# Reshaping a minibinder against a Xanthomonas DUF1851 protein

The binder covered a surface of helices, strands and loops on a DUF1851 domain-containing protein from Xanthomonas, where nonpolar side chains lay beside acidic ones. All structures and effects on binding were computed, with outcomes inferred from how the modelled interfaces were rated rather than from experiment.

Target sequence: MSSESEVPPPSVPLHVVFAQIGLHLGIDAKLMQAAAGGEPFVAPSGLLCRLHSEPHGAAWRVYPEALLPLTGAELGGADVVRLLAIQDLMLTEHGLRLGLADEGMLSLRPLLYADGIDQVATQLDQVQALGRAILFALLDDAPAAHAQEATQ

Starting binder, 79 residues in three helices: MERIERVERKVEAIIAALWRKLESVLGDEDKEELRERLEELLDSWEEKLEAVREAKERVENGEDSEEEMWERLREVLAR

Predicted structure:
């Protein structure tokens, strides 16, 4: 991850912002301190998550990422076709991008950053819920009808 | 039965990916909390794997229908 927007320094330290996010989400303070340094954490959904941050003006731009521990190498051709359809749905209905992260895990994250704690919490809940649905759809390996249910 | 075997391989792959992540943080005192959470997560997925294997065996032994197997597995995997 690269950050280029450092012109004005943020007025609030990053660790304070992440502590506030943790309080809103009920996530342990030690995990949020590590998350501010880029460390993934296990979210309540059971997914690994990361919070990306960069300075933007006087504030911090923060956005979540859900990491699905199932890499493209373990998926068959039918799964890839299904993922293409899921990616289209994620983009058009939710503004989320599905891709590959470090270590080859599937990554789900928003296209748009969050400016406030409520927005970060909402996006984190969203990527967790949709990430679990995607993982379940891939595990179920059922015809398309079940995949529709999993994306609720 | 090819479908359940694909599910089994995917769960095994999930466990392998989580294990690699766990190994990357072993011995780092600054990441002890993450290590503990990963161990709990791995235990949960290993329980899921055992459920998948048991469900497969029950169908092979004639104890369950495939439909009964999938209803049980969907519940376990969704946890």
């Amino acid at each position: 991850m690269s950050s280029e927007s450092e012109v004005p320094p943020p007025s609030v330290p990053l660790h304070v912002v992440f502590a506030q996010i943790g309080l809103h989400l009920g996530i342990d303070a030690k995990l949020m301190q590590a998350a501010a340094g880029g460390e993934p954490f296990v979210a309540p959904s059971g997914l690994l998550c990361r919070l990306h941050s960069e300075p933007h003006g006087a504030a911090w731009r923060v956005y979540p990422e859900a990491l699905l521990p199932l890499t493209g190498a373990e998926l068959g051709g039918a799964d890839v076709v299904r993922l293409l359809a899921i990616q289209d749905l994620m983009l058009t209905e939710h503004g989320l991008r599905l891709g590959l992260a470090d270590e080859g895990m599937l990554s789900l994250r928003p296209l748009l950053y969050a400016d406030g704690i409520d927005q970060v919490a909402t996006q984190l809940d969203q990527v967790q819920a949709l990430g679990r649905a995607i993982l379940f759809a891939l595990l179920d390996d059922a015809p398309a009808a079940h995949a529709q249910e999993a994306t609720q | 039965m090819e479908r359940i075997e694909r599910v089994e391989r995917k769960v095994e792959a999930i466990i392998a990916a989580l294990w690699r992540k766990l190994e990357s943080v072993l011995g780092d005192e600054d990441k002890e909390e993450l290590r503990e959470r990963l161990e709990e997560l791995l235990d949960s997925w290993e329980e899921k794997l055992e459920a998948v294997r048991e469900a497969k065996e029950r169908v092979e032994n004639g104890e369950d229908s495939e439909e009964e197997m999938w209803e049980r597995l969907r519940e376990v995997l969704a946890r």

Each variant was compared with the parent, the best design up to that point. Residues belong to the binder unless assigned to the target.

## Variant 1

Replacing arginine 3 to serine, lysine 10 to phenylalanine, leucine 18 to alanine and leucine 41 to glycine was computed to be strongly unfavorable. In the parent's first helix, Arg3 paired with target Asp140, and Lys10 with target Asp79 and Asp141. Leu18 rested on target Pro69, and Leu41, in the second helix, on target Val42 and Gly46. With charge and nonpolar bulk removed together, no reliable pose emerged.

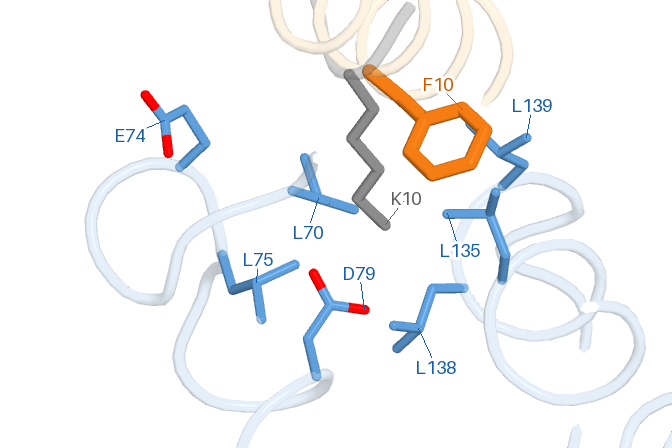
Lysine 10 to phenylalanine, laid onto the parent's pose near target Asp79 and Leu139, with the old side chain gray, the new one orange and target residues blue. In every panel, a dashed line is a polar contact in that particular model; some don't hold up in repeat predictions, and the text doesn't count them.

## Variant 2

Arginine 6 to serine with arginine 79 to tyrosine was computed to be unfavorable. The short, uncharged serine gave up the first helix's Arg6 salt bridge to target Asp141. Terminal residue 79 only grazed target Arg132 either way, but nearby Arg74 and Ala78 left target Phe136, so either change could have mattered.

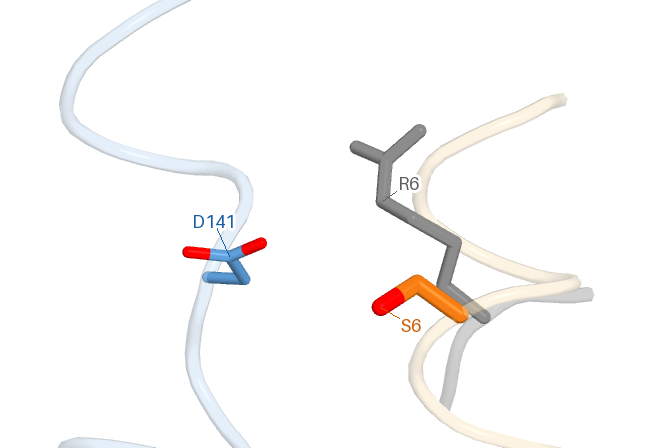
Arginine 6 to serine beside target Asp141.

## Variant 3

Valine 7 to tryptophan and isoleucine 14 to asparagine, both in the first helix, gave a large unfavorable change in computed binding. No dependable pose was found. Ile14 had nestled against target Pro69, Leu70 and Leu139, a greasy patch probably ill suited to a polar amide. Tryptophan may also have crowded the spot where Val7 skimmed target Leu139.

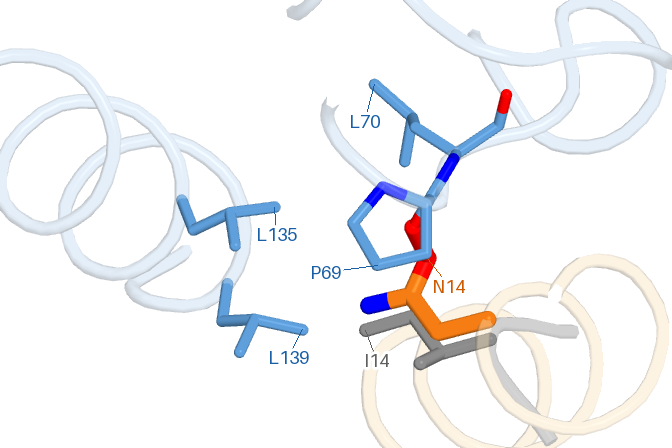
Isoleucine 14 to asparagine among target Pro69, Leu70, Leu135 and Leu139.

## Variant 4

Valine 7 to leucine with leucine 18 to tyrosine was computed to be favorable. The longer Leu7 settled against target Leu139, while Tyr18 kept target Pro69 and added target Leu48 and Met105. Broader nonpolar coverage plausibly outweighed the lost salt bridge between Lys10 and target Asp141. Both replacements entered the new parent.

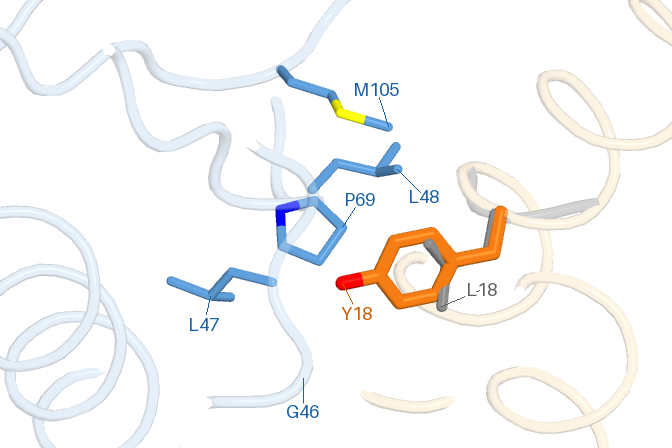
Leucine 18 to tyrosine near target Leu48, Pro69 and Met105.

## Variant 5

The computed effect of arginine 6 to lysine and valine 11 to glutamine was unfavorable. Lys6 preserved the salt bridge to target Asp141, and residue 11, also in the first helix, stayed marginal to target Leu139. The cost may have been indirect: Arg3 lost its hydrogen bond to the target Asp141 backbone, and Arg74 its pairing with target Asp140.

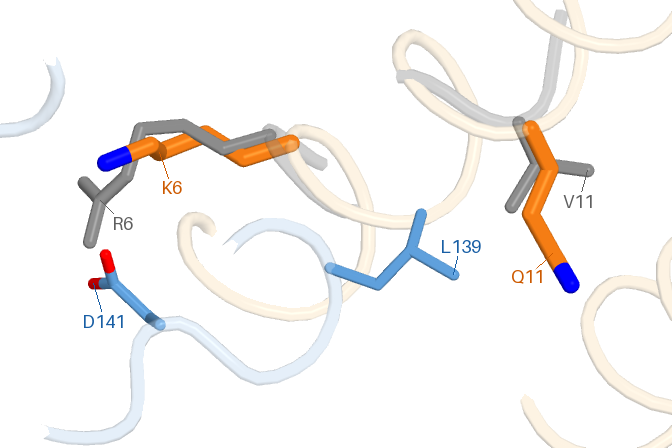
Arginine 6 to lysine and valine 11 to glutamine, with target Leu139 and Asp141.

## Variant 6

Together, arginine 6 to leucine, leucine 41 to phenylalanine, arginine 74 to asparagine and leucine 77 to tryptophan were computed to be highly unfavorable. The arginines had paired with target Asp141 and Asp140. Larger rings might have crowded target Val42, under Leu41, or target Phe136, under the third helix's Leu77. The modelled pose was too uncertain to tell.

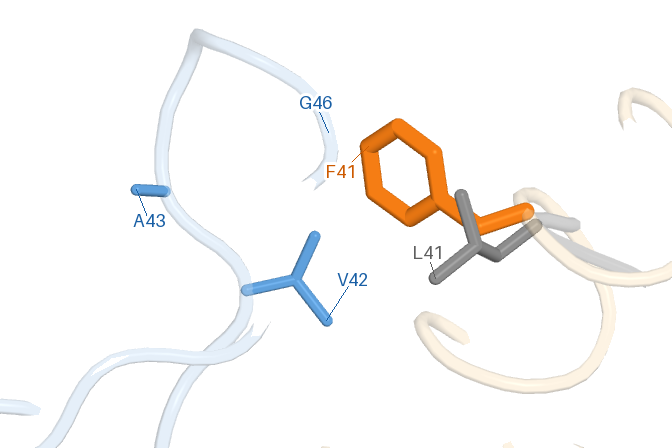
Leucine 41 to phenylalanine, laid onto the parent's pose by target Val42, Ala43 and Gly46.

## Variant 7

Arginine 3 to tyrosine, alanine 13 to glycine, tyrosine 18 to phenylalanine and leucine 41 to glutamate were computed to be very unfavorable. Tyr3 touched target Asp141 but lacked arginine's salt bridge and backbone hydrogen bonds. Gly13 drew away from target Glu74, and Phe18 missed target Met105. Glu41 kept leucine's contacts but placed a charge against nonpolar target Val42, a likely burden.

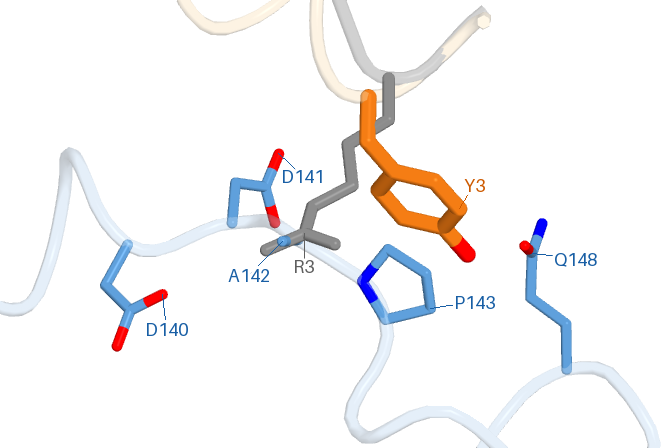
Arginine 3 to tyrosine near target Asp140 and Asp141.

## Variant 8

Leucine 38 to alanine plus arginine 79 to isoleucine was computed to be unfavorable. Ala38, in the second helix, no longer reached target Leu48, and nearby Leu34 left target Glu39. Lys21 moved close to target Arg50, potentially a repulsive pairing. Ile79 had no lasting contact, though arginine had offered little there.

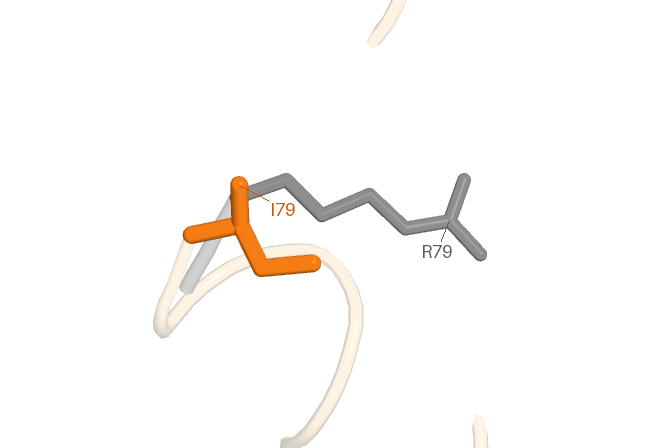
Arginine 79 to isoleucine, with no target residue close enough to draw.

## Variant 9

Arginine 6 to glutamine and leucine 34 to valine came out as roughly neutral in the computation. Gln6 let go of target Asp141, while Val34, in the second helix, kept target Glu39 and added target Leu31. Either the Arg6 salt bridge was dispensable or new packing offset its loss.

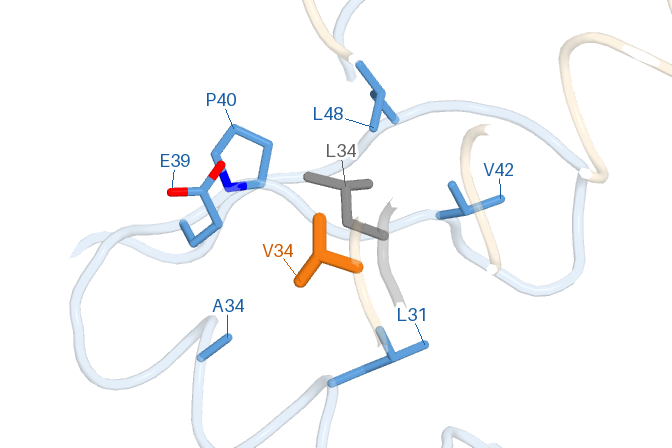
Leucine 34 to valine near target Leu31 and Glu39.

## Variant 10

Alanine 13 to glycine with alanine 17 to serine left computed binding essentially unchanged. Gly13 again loosened from target Glu74. One helical turn away, Ser17 stayed on target Pro69 and hydrogen-bonded to its backbone. A new hydrogen bond need not pay off, since the hydroxyl must give up water to form it.

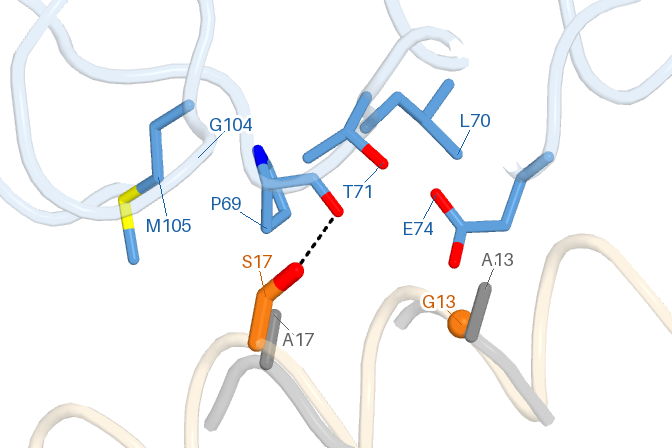
Alanine 17 to serine and alanine 13 to glycine, near target Pro69 and Glu74.

## Variant 11

Glutamate 2 to arginine, alanine 13 to glycine, alanine 17 to valine and aspartate 64 to glycine were computed to be favorable. Loop positions 2 and 64 made no persistent target contact, and Gly13 made little. Val17 spanned target Pro69 and Met105, taking over the latter from Tyr18, while Trp70 gained a hydrogen bond to target Asp140. Valine's added nonpolar bulk was a plausible contributor, though never tested alone. All four replacements passed into the new parent.

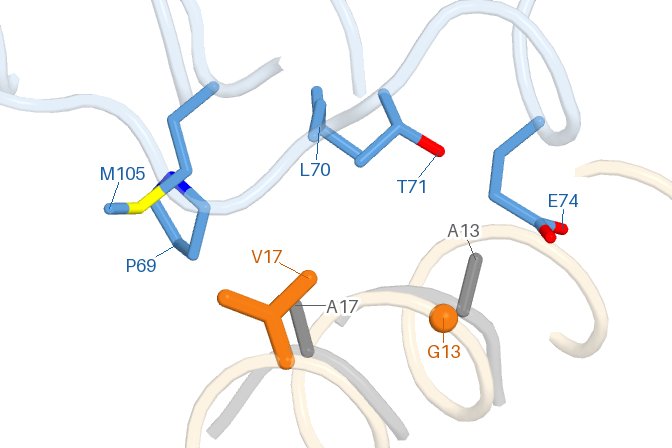
Alanine 17 to valine and alanine 13 to glycine, near target Pro69, Glu74 and Met105.

## Variant 12

An unfavorable effect was computed for arginine 6 to leucine, arginine 9 to lysine, valine 17 to phenylalanine and arginine 37 to alanine. Leu6 could not pair with target Asp141. Lys9 remained peripheral to target Glu74, and Ala37, in the second helix, still met target Val42. Phe17 added target Leu48, but Lys10 lost target Leu70, so the ring may have shifted the first helix.

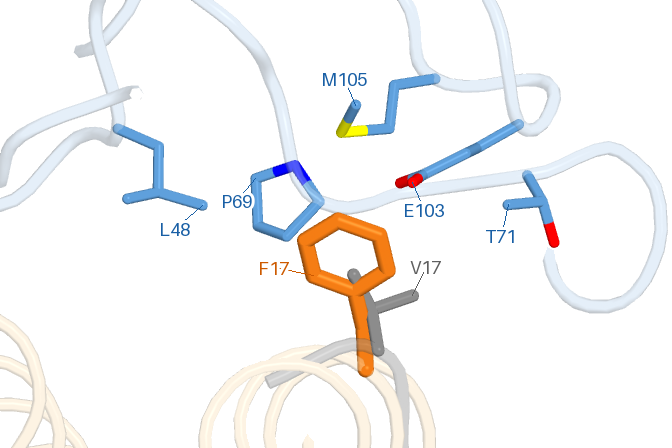
Valine 17 to phenylalanine near target Leu48, Pro69 and Met105.

## Variant 13

Arginine 9 to asparagine with lysine 31 to asparagine was computed to be about neutral. Position 9 stayed at the fringe of target Glu74. Asn31, in the loop before the second helix, surrendered lysine's salt bridge to target Glu39, suggesting that this pairing contributed little.

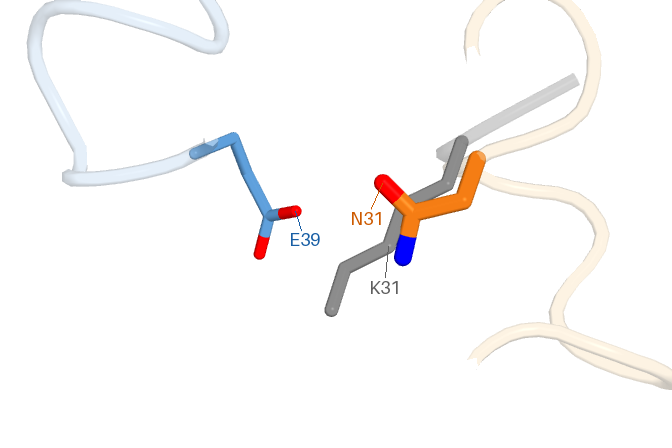
Lysine 31 to asparagine beside target Glu39.

## Variant 14

For lysine 10 to phenylalanine and glycine 13 to glutamate, the computed outcome was sharply unfavorable. Phe10 packed widely, including on target Leu70, Leu75 and Leu139, but forfeited the salt bridge to target Asp79 and the hydrogen bond to the target Leu138 backbone. Glu13 hydrogen-bonded to target Thr71 yet lay against target Glu74, another acid. The extra contacts apparently could not compensate for poorer charge matching.

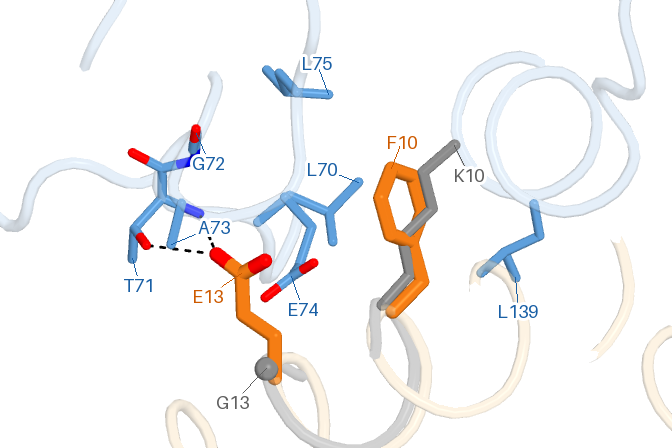
Lysine 10 to phenylalanine and glycine 13 to glutamate, near target Leu70, Thr71 and Glu74.

## Variant 15

Arginine 3 to lysine, isoleucine 14 to asparagine, tyrosine 18 to leucine and alanine 78 to leucine were computed to be markedly unfavorable. Lys3 kept the salt bridge to target Asp140 but lost the backbone hydrogen bond. Asn14 abandoned target Leu70 and Leu139, while Leu18 lost target Leu48 and tyrosine's hydrogen bond to the target Gly46 backbone. These losses presumably outweighed new packing on target Phe136 by the third helix's Leu78.

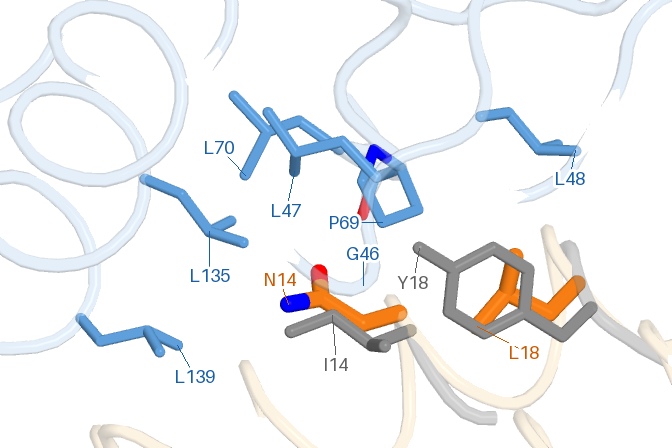
Isoleucine 14 to asparagine and tyrosine 18 to leucine, near target Leu48, Pro69 and Leu139.

## Variant 16

Tyrosine 18 to glutamate with leucine 77 to glycine was computed to be heavily unfavorable. Glu18 retained only target Pro69, losing target Gly46 and Leu48, and Gly77 had no side chain to cover target Phe136. Arg3 and Trp70 also lost their bonds to target Asp140, suggesting that the disturbance spread.

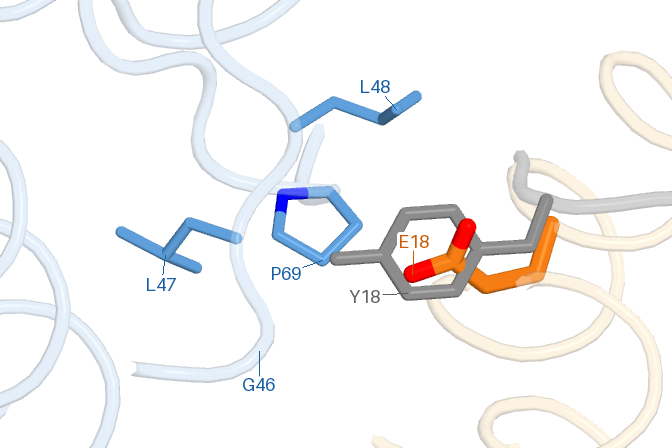
Tyrosine 18 to glutamate near target Gly46, Leu48 and Pro69.

## Variant 17

The set of arginine 6 to asparagine, leucine 34 to phenylalanine, leucine 41 to histidine and tryptophan 70 to lysine was computed to be unfavorable. Phe34 gained packing on target Pro40, Phe41, Val42 and Leu48, and the more polar His41 kept leucine's partners. However, Asn6 traded its salt bridge to target Asp141 for a hydrogen bond, and Lys70, in the third helix, lost tryptophan's hold on target Asp140. Weaker anchoring at this acidic loop may have dominated.

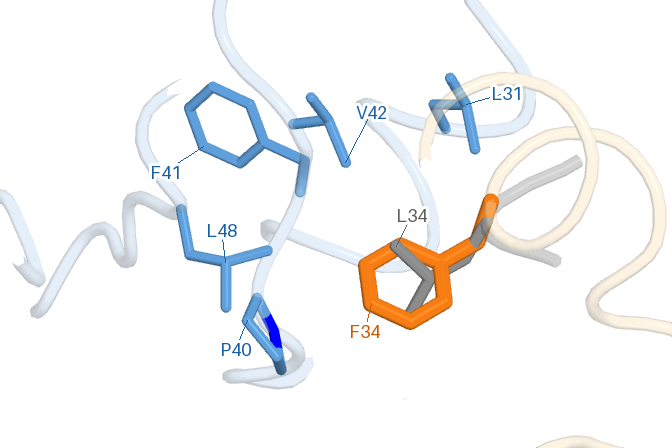
Leucine 34 to phenylalanine near target Pro40, Phe41, Val42 and Leu48.

## Variant 18

Lysine 10 to arginine and leucine 34 to alanine proved unfavorable in the computation. Arg10 kept lysine's polar bonds but lost target Leu70 and lay near the like-charged target Arg82, perhaps fitting less well. Ala34 barely reached the target, though leucine's contact had also been light.

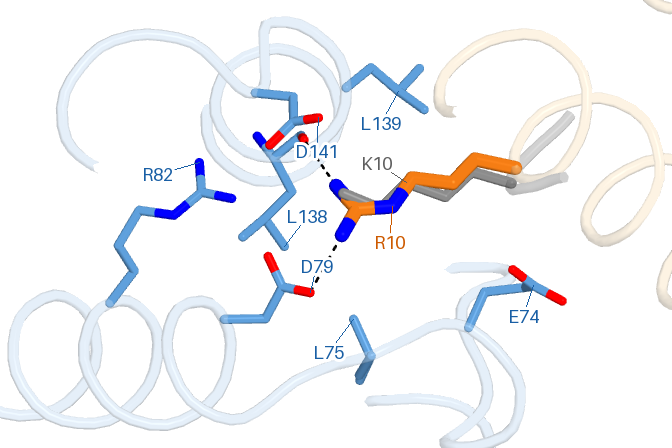
Lysine 10 to arginine near target Asp79, Arg82 and Leu138.

## What the predictions favored

Variant 11 was the best design overall, computed to be far more favorable than the start, with a confidently predicted interface. It carried Arg2, Leu7, Gly13, Val17, Tyr18 and Gly64.

Final binder: MRRIERLERKVEGIIAVYWRKLESVLGDEDKEELRERLEELLDSWEEKLEAVREAKERVENGEGSEEEMWERLREVLAR

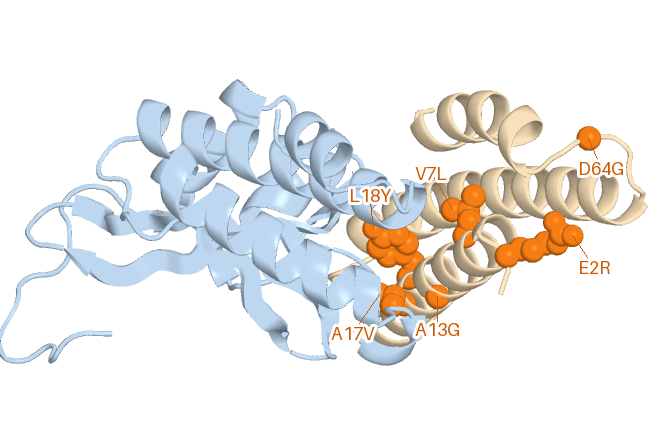
The final complex, with the target pale blue, the binder pale orange and side chains that differ from the start as orange spheres.

Because replacements always came in groups, each preference was an inference. The predictions favored a nonpolar face on the first helix: Leu7 and Ile14 over target Leu139, Val17 over target Pro69 and Met105, and Tyr18 on target Leu48 with a hydrogen bond to target Gly46. Leu41 covered target Val42, while Trp45 and Leu77 covered target Phe136.

Around that face, the models favored positive charges facing the target's aspartates: Lys10 at Asp79, Arg3 and Arg74 at Asp140 and, less decisively, Arg6 at Asp141. Trp70 added a hydrogen bond to target Asp140. Positions 9 and 31 appeared tolerant.

The predictions argued against polar residues at 14 or 41, giving up tyrosine at 18, glycine at 41 or 77, and aromatic rings in place of the charges at 3 and 10.